Antibody mutations at the interface with ThiS

Target, the bacterial sulfur carrier protein ThiS: MIVTINGKASELDEPLTILALLESRGIAPSAVVVERNGEIVPGERFGEVGLNDGDHLEVLRFVGGG

Starting antibody Fv: VH: QVQLQESGPGLVKPSETLSLTCTVSGGSINSRYYSWGWIRQPPGKGLEWIGSILAMAKIVYNPSLKSRVTISVDTSKNQFSLKMNSMTAADTAVYYCARSRLDIDDNGDIRLTNGFDYWGQGTLVTVSS VL: QSALTQPPSVSGAPGQRVAISCTGSSANLIGDNYVHWYQQLPRTAPKLLIYGNSKRPSGVPDRFSGSQSGTSASLVITGLQPEDEADYFCQSTDSSTFPAVFGTGTKVTVL

A model of the two together, with the target as the first chain:
Amino acid sequence: MIVTINGKASELDEPLTILALLESRGIAPSAVVVERNGEIVPGERFGEVGLNDGDHLEVLRFVGGG
Amino acid sequence: QVQLQESGPGLVKPSETLSLTCTVSGGSINSRYYSWGWIRQPPGKGLEWIGSILAMAKIVYNPSLKSRVTISVDTSKNQFSLKMNSMTAADTAVYYCARSRLDIDDNGDIRLTNGFDYWGQGTLVTVSS
Amino acid sequence: QSALTQPPSVSGAPGQRVAISCTGSSANLIGDNYVHWYQQLPRTAPKLLIYGNSKRPSGVPDRFSGSQSGTSASLVITGLQPEDEADYFCQSTDSSTFPAVFGTGTKVTVL
């Protein structure tokens, strides 16, 4: 299946949840905001929201610290 | 234009739980561009940040209050709420809700470079037996 | 514990210049973070006066200016006017550690 992440097409070998996708990329779930198809997904729902072929994800990072 | 309005009881008994709601009009709280916060001010004293919802995705709290504070969101009512357990006289204050814009750059990085630009009028909460 | 210290009060005659300091309890509370300033008129909610160290929101006169250097930030009011008599608060913000720490507040008196 193919999803678009921050405007870049990515091929997934199997259906993943948002949480599984983030973990597979070494991204801490607590450090990001995810928008799926124009809707914000709360972090507590990352483990229950499954990705579909053709989904568009925006993964935004909290950056800090001066 | 965005407006914020606090609502809730003005009087709370010691040891009981405060429950306040902030109603937002003129804009949606369900936005990656904003944070929504609770700030309080004891009479004649300074401002203390209680906690905030960042981009509808992350809730953060003042470490000194975290053990007794819960912030929640109801997007269907365009509201966010504060619960504070175990109230004492020291918690008597004007409670404000406020908004801050988040900066999101071309790389998708979110920075807190802005202050609280819109505030509610505030609601006085008195803790008294 | 993180703290931002301000002088309790400053005063000036109309037309004068006053400055309000905001000093962090640790070096990086100011130096690594954006600083904001609020004006609070009696019995009103705070109003954002300066954000991102030195930027003014629309409608804030250019006689208000902010700056930051090292462990200290400063709000300067030039051409002091009677309506500037208010309480002023600084605030730090850090996008990775997120505490919104407010300063102790400064009462500006116009003589």

The site covers strand residues Val33, Glu35 and Glu58 to Phe62, the tail from Val63 to Gly66, helical Ser30, and loop residues Asn6, Gly7, Glu39 and Ile40. Antibody residues are marked HC (heavy chain) or LC (light chain) and numbered sequentially along each; unmarked residues belong to ThiS. Every structure and binding effect described here is computed, not measured. Each variant is made from, and compared with, the current lead, initially the starting antibody.

1. HC Met56 in CDR-H2 packs against Ile40, HC Asp109 in CDR-H3 forms a salt bridge with Arg61 and touches Val63, and LC Phe98 in CDR-L3 has no steady contact. What do HC M56A, HC D109I and LC F98W do together? Result: They are expected to hurt binding. The variant cannot be placed reliably on the target. Losing the methionine's packing or the charge pair might contribute, but the mutations cannot be separated.

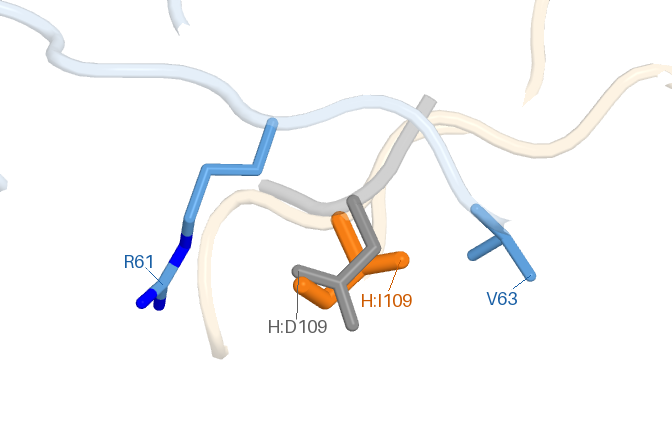
HC D109I near Arg61 and Val63, with the old side chain gray, the new one orange and target residues blue. In every panel, a dashed line is a polar contact in that particular model; a bond that most other predictions lack is treated as absent in the text.

2. HC Arg32 in CDR-H1 pairs with Glu35 and lies against Leu60, which HC Ile104 in CDR-H3 also touches. HC Asp109 pairs with Arg61. How does a variant with HC R32H, I104Y and D109E fare? Result: It is expected to hurt binding badly, and no dependable model of the complex emerges. Histidine, shorter than arginine and mostly uncharged, may be a poor partner for Glu35.

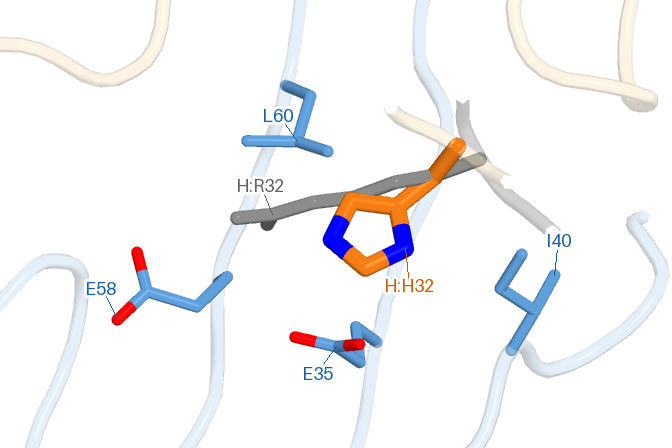
HC R32H with Glu35, Ile40, Glu58 and Leu60.

3. HC Ala55 in CDR-H2 rests on Val33, LC Asp32 in CDR-L1 shares a backbone hydrogen bond with Gly66, and LC Ser95 in CDR-L3 grazes the tail. What follows from HC A55Y, LC D32Q and LC S95V? Result: Little change is expected, so the lead stays. HC Tyr55 adds packing on Glu35, Ile40 and Leu60 and hydrogen-bonds to Glu35. LC Gln32 bonds to Gly65 instead, and LC Val95 meets Gly64. However, HC Arg32 and HC Ile104 lose Leu60, perhaps cancelling the gains.

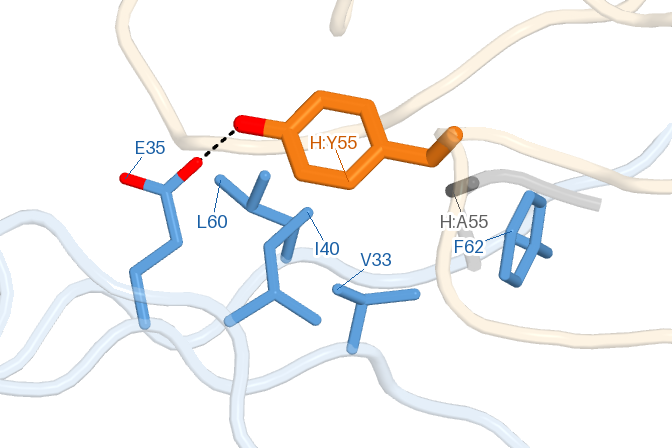
HC A55Y with Val33, Glu35, Ile40, Leu60 and Phe62.

4. HC Arg111 in CDR-H3 lies against Val63, LC Asp32 bonds to the Gly66 backbone, and LC Asp94 in CDR-L3 brushes Gly64 and Gly65. What is the effect of HC R111V, LC D32F and LC D94Y? Result: The set is expected to hurt severely, and its placement is uncertain. Replacing charged residues with greasier ones may unsettle the loops around the tail.

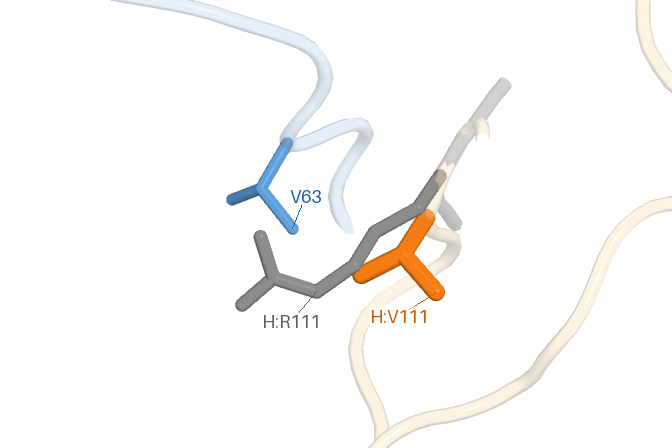
HC R111V beside Val63.

5. HC Gly108 in CDR-H3 hydrogen-bonds to Arg61 backbone to backbone, HC Asp109 pairs with that arginine's charge, and LC Phe98 has no stable partner. What about HC G108Y, HC D109I and LC F98W? Result: This variant is expected to help and becomes the current lead. HC Tyr108 keeps the backbone bond while covering Asn6, Glu58 and Leu60. HC Ile109 retains Val63 without the salt bridge, and LC Trp98 reaches Phe62 and Gly64, although some heavy-chain packing on Val33, Leu60 and Arg61 lapses. The tyrosine's added surface is a plausible cause, but variant 1, which shares the other mutations, also lacks HC Met56, so the comparison is imperfect.

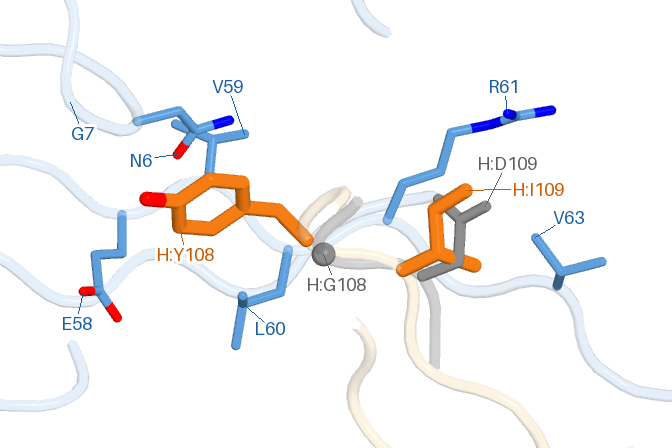
HC G108Y and D109I with Asn6, Glu58, Leu60, Arg61 and Val63.

6. Neither HC Arg101 in CDR-H3 nor LC Pro99 in CDR-L3 touches the target consistently. What do HC R101T and LC P99I do? Result: The pair is expected to help, and both are carried into the new lead. Neither new residue makes steady contact. Elsewhere, HC Arg32 shifts its packing from Glu35 to Leu60, HC Met56 settles against Ile40, and LC Trp98 hydrogen-bonds to the Val63 backbone. The benefit is probably indirect, perhaps through loop shape.

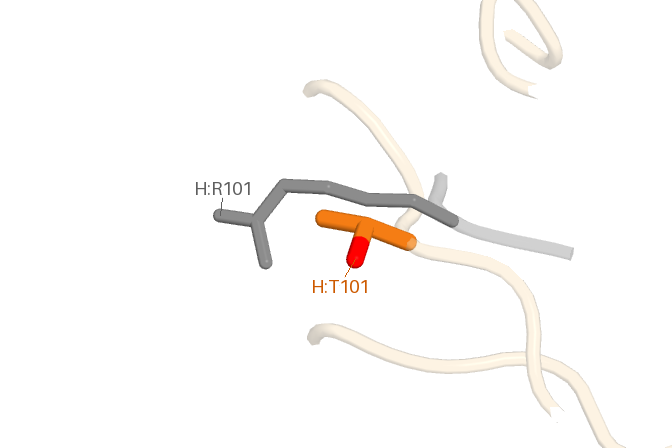
HC R101T, with no target residue near enough to draw.

7. HC Ala55 now only skims Val33, Ile40 and Phe62, while HC Tyr108 covers Asn6, Glu58 and Leu60. HC Ile110 in CDR-H3 packs on Val33, Leu60 and Phe62, and its backbone bonds to Arg61 and Val63. How do HC A55V, Y108I and I110P affect binding? Result: They are expected to hurt greatly, leaving no trustworthy bound arrangement. Proline has no backbone NH to donate, so it may break the pairing with the target's strand.

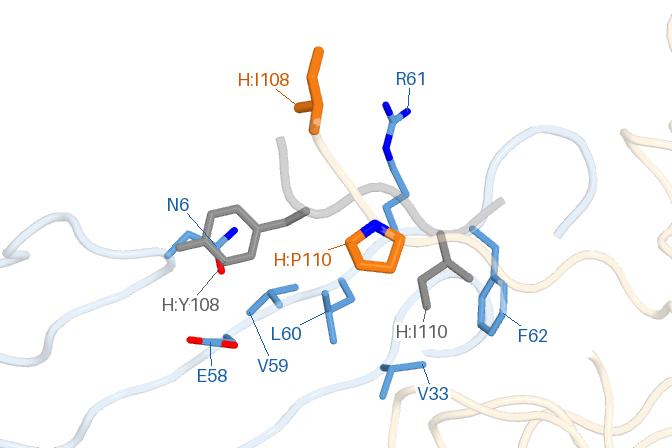
HC I110P and Y108I, overlaid on the lead's pose, with Asn6, Val33 and Glu58 to Phe62.

8. HC Tyr108 lies across Asn6, Glu58 and Leu60, whereas HC Phe116 in CDR-H3 has no lasting target contact. What happens with HC Y108K and F116S? Result: The mutations are expected to hurt. HC Lys108 keeps Asn6, Leu60 and the backbone bond and forms a salt bridge with Glu58. HC Ile110 regains packing on Arg61, while LC Trp98 loses Gly65. An exposed charge pair may be worth less than a ring, or the serine may leave the loop poorly supported.

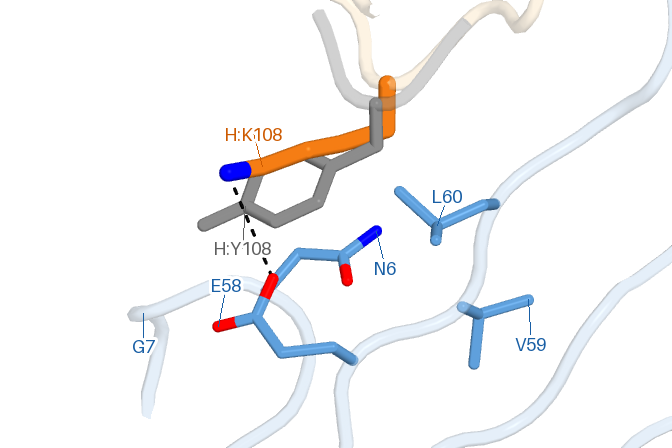
HC Y108K with Asn6, Gly7 and Glu58 to Leu60.

9. LC Pro57 in CDR-L2 has no regular contact, and LC Ser96 in CDR-L3 makes a backbone hydrogen bond with Gly65. What comes of LC P57A and S96H? Result: They are expected to be about neutral and are not kept. LC Ala57 finds no partner, and LC His96 loses the bond and merely grazes Gly64. A bond to this glycine-rich, presumably mobile tail may count for little.

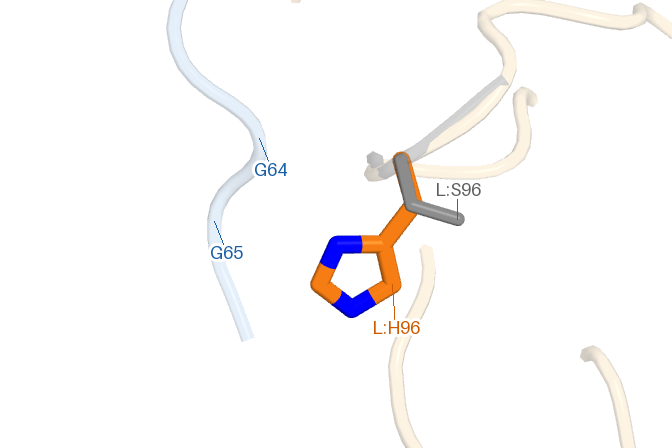
LC S96H with Gly64 and Gly65.

10. HC Ala55 sits loosely by Val33, Ile40 and Phe62, and HC Tyr108 rests on Asn6, Glu58 and Leu60. How do HC A55V and Y108H compare? Result: This pairing is expected to hurt, even though HC Val55 packs on Val33 and Phe62 and HC Arg32 regains packing on Glu35. HC His108 keeps Asn6, Leu60 and the backbone bond, and hydrogen-bonds to Glu58. As in variant 8, a polar link may not replace tyrosine's broad face, though the valine could also be responsible.

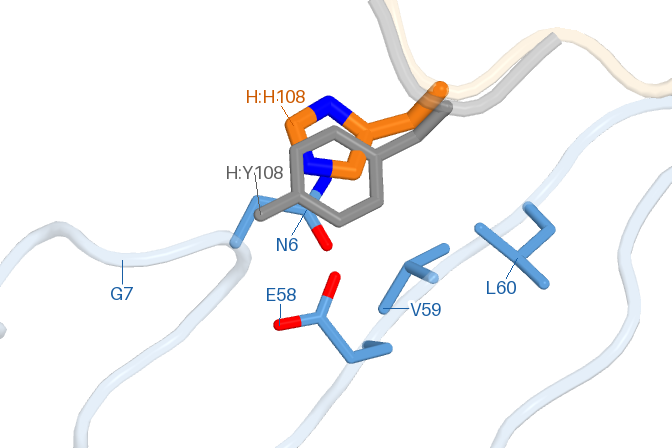
HC Y108H with Asn6, Gly7 and Glu58 to Leu60.

11. HC Ser31 in CDR-H1 brushes Ile40, HC Arg32 forms salt bridges with Glu35 and Glu58 and touches Leu60, and HC Ala57 in CDR-H2 meets Val33. What do HC S31R, R32Y and A57Y bring? Result: They are expected to hurt substantially. HC Arg31 still only brushes Ile40, while HC Tyr57 adds Phe62 and a hydrogen bond to the Ser30 backbone. HC Tyr32 packs on Glu35 and Leu60 but cannot form salt bridges. Together with variant 2, this suggests the glutamates favor a positive partner here.

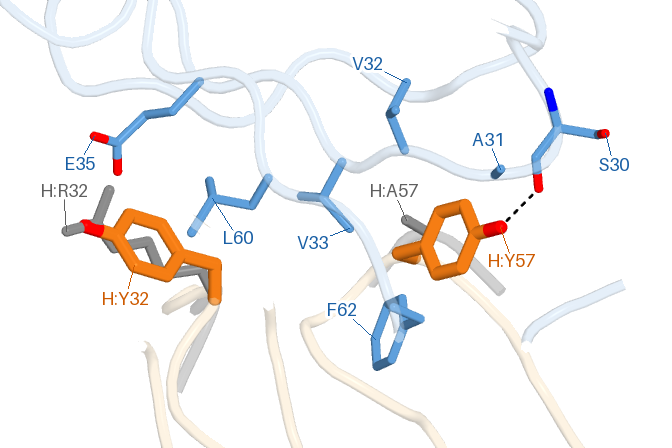
HC R32Y and A57Y with Ser30, Val33, Glu35, Leu60 and Phe62.

12. HC Arg111 touches Val63, LC Ser95 skims the tail, and LC Trp98 lies against Phe62 and Gly65 while bonding to the Val63 backbone. What is predicted for HC R111V, LC S95T and LC W98N? Result: The combination is expected to hurt sharply, with no clear docking position. Asparagine offers Phe62 little nonpolar surface, and HC R111V, shared with variant 4, is also suspect.

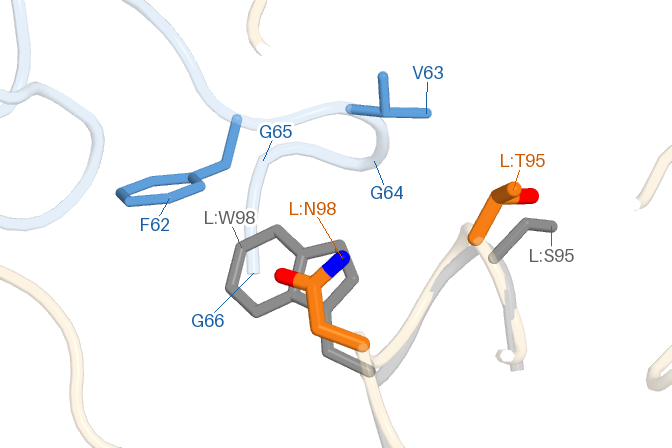
LC W98N and S95T with Phe62 to Gly66.

13. HC Ala55 lightly touches Val33, Ile40 and Phe62, HC Tyr108 covers Asn6, Glu58 and Leu60, and LC Trp98 meets Phe62 and the tail. What if all become isoleucine, through HC A55I, HC Y108I and LC W98I? Result: Binding is expected to be badly hurt, and the complex cannot be modelled convincingly. Branched side chains may substitute poorly for flat rings, although no single mutation can be blamed.

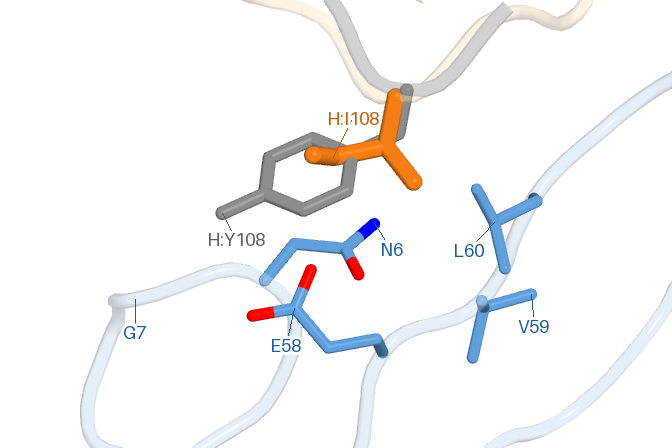
HC Y108I with Asn6, Gly7 and Glu58 to Leu60.

14. HC Met56 packs against Ile40, HC Ile109 against Arg61 and Val63, and LC Trp98 against Phe62 and Gly65, with a hydrogen bond to Val63. Where do HC M56G, HC I109N and LC W98F lead? Result: They are expected to help, and the variant becomes the current lead. HC Gly56 scarcely reaches Ile40, HC Asn109 keeps only Val63, and LC Phe98 keeps only Phe62, while LC Ser95 gains Gly64. The contacts do not readily explain the improvement; smaller residues may let the loops settle better.

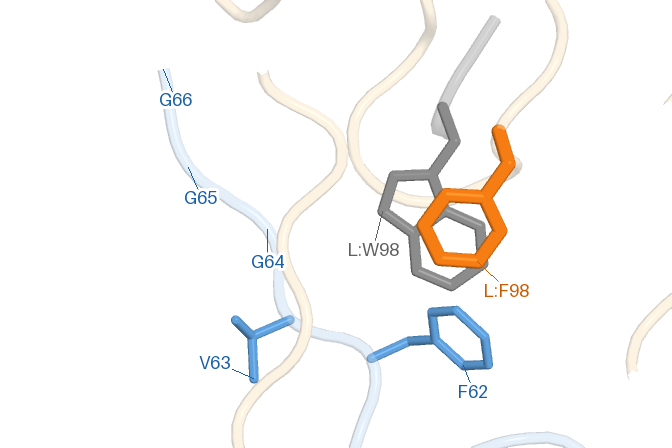
LC W98F with Phe62 to Gly66.

15. HC Ala55 now packs on Val33, HC Asn109 on Val63 and LC Phe98 on Phe62. How does the lead respond to HC A55S, HC N109I and LC F98W? Result: These are expected to hurt. HC Ser55 holds Val33, HC Ile109 adds Arg61, and LC Trp98 adds Gly65 and Gly66, but LC Ser95 loses Gly64. The larger residues may shift the tail unfavorably.

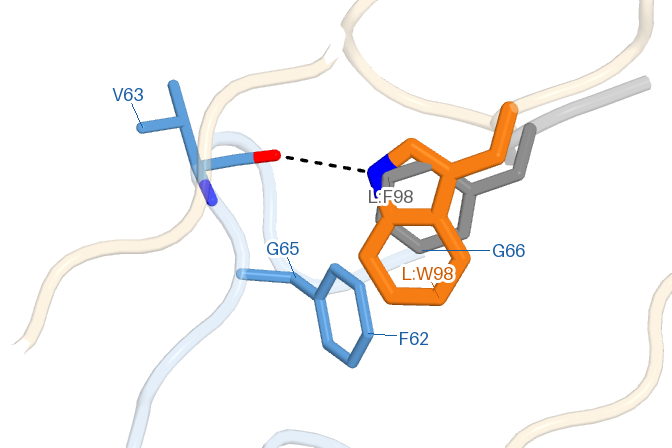
LC F98W with Phe62, Val63, Gly65 and Gly66.

16. HC Ser100 in CDR-H3 and LC Ser96 make no persistent contact in this lead. What is the effect of HC S100A and LC S96H? Result: No appreciable difference is expected, and the lead stands. Neither replacement engages the target, which probably explains the tolerance.

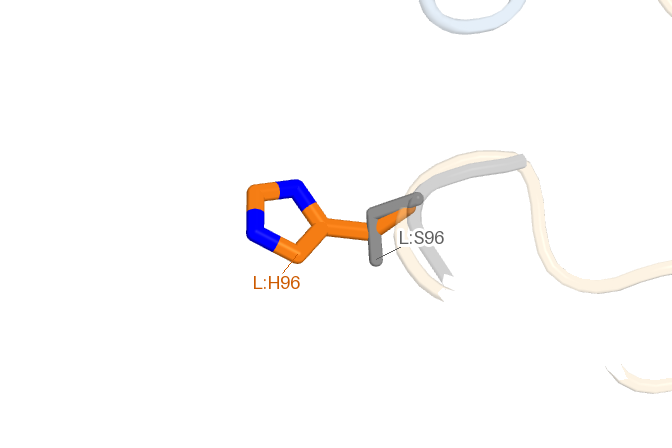
LC S96H, with no target residue close enough to show.

17. HC Asn109 touches Val63, LC Phe98 touches Phe62, and LC Ser96 has no steady partner. What do HC N109I, LC S96H and LC F98W do? Result: Together they are expected to hurt. HC Ile109 adds Arg61, LC His96 grazes Gly66, and LC Trp98 gains Gly65, Gly66 and the Val63 hydrogen bond. LC Ser95 again loses Gly64. Since LC S96H appears harmless in variants 9 and 16, the isoleucine and tryptophan shared with variant 15 are the likely cause, singly or jointly.

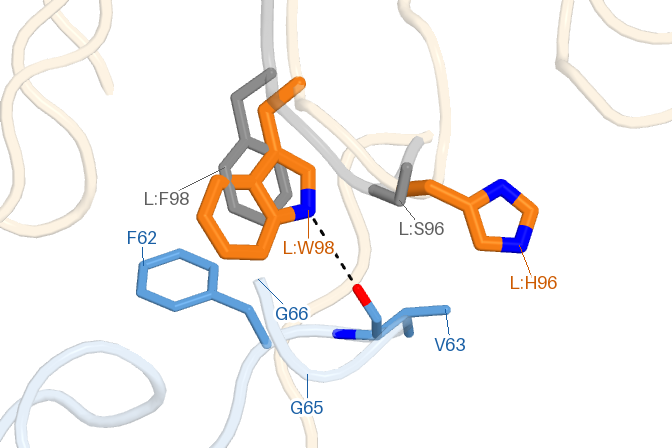
LC F98W and S96H with Phe62, Val63, Gly65 and Gly66.

18. HC Ser31 skims Ile40, HC Tyr108 covers Asn6, Glu58 and Leu60, and HC Ile110 nestles among Val33, Leu60 and Phe62. What follows from HC S31D, Y108G and I110F? Result: They are expected to hurt heavily, and the model gives no reliable placement. Glycine gives up the ring's packing, phenylalanine may crowd the central patch, and aspartate adds negative charge near an acidic surface.

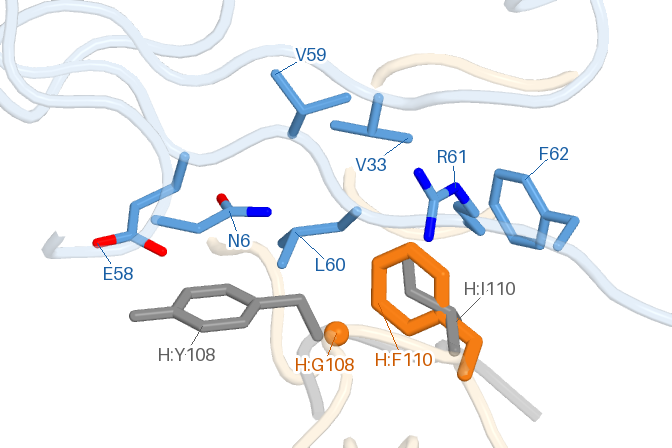
HC I110F and Y108G with Asn6, Val33 and Glu58 to Phe62.

The best design overall is variant 14: VH: QVQLQESGPGLVKPSETLSLTCTVSGGSINSRYYSWGWIRQPPGKGLEWIGSILAGAKIVYNPSLKSRVTISVDTSKNQFSLKMNSMTAADTAVYYCARSTLDIDDNYNIRLTNGFDYWGQGTLVTVSS VL: QSALTQPPSVSGAPGQRVAISCTGSSANLIGDNYVHWYQQLPRTAPKLLIYGNSKRPSGVPDRFSGSQSGTSASLVITGLQPEDEADYFCQSTDSSTFIAVFGTGTKVTVL

It differs from the start by HC M56G, R101T, G108Y and D109N and LC P99I. It is predicted to bind far better than the starting antibody, with moderate confidence in the modelled interface.

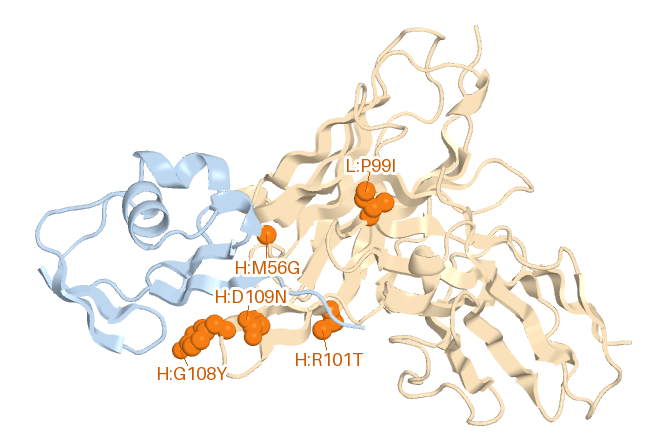
The final complex, with ThiS pale blue, the antibody pale orange and side chains that differ from the start as orange spheres.

The predictions favor a CDR-H3 whose backbone pairs with Arg61 and Val63, with isoleucine at HC 110 against Val33, Leu60 and Phe62. They favor tyrosine at HC 108 over Asn6, Glu58 and Leu60, arginine at HC 32 for Glu35 and Glu58, and arginine at HC 111 beside Val63. Alanines at HC 55 and 57 suffice against Val33. HC Leu54, HC Lys58, HC Leu112 and LC Phe98 surround Phe62, while LC Tyr34 and LC Ser95 hold the tail. A salt bridge to Arg61 appears dispensable, and HC Asn109 with LC Phe98 is preferred to isoleucine with tryptophan.

The predictions argue against removing the charge at HC 32, replacing HC Tyr108, and putting proline or phenylalanine at HC 110 or valine at HC 111, though each is tested only alongside other mutations. Extra contacts alone do not ensure better predicted binding, and residues outside the interface can still matter.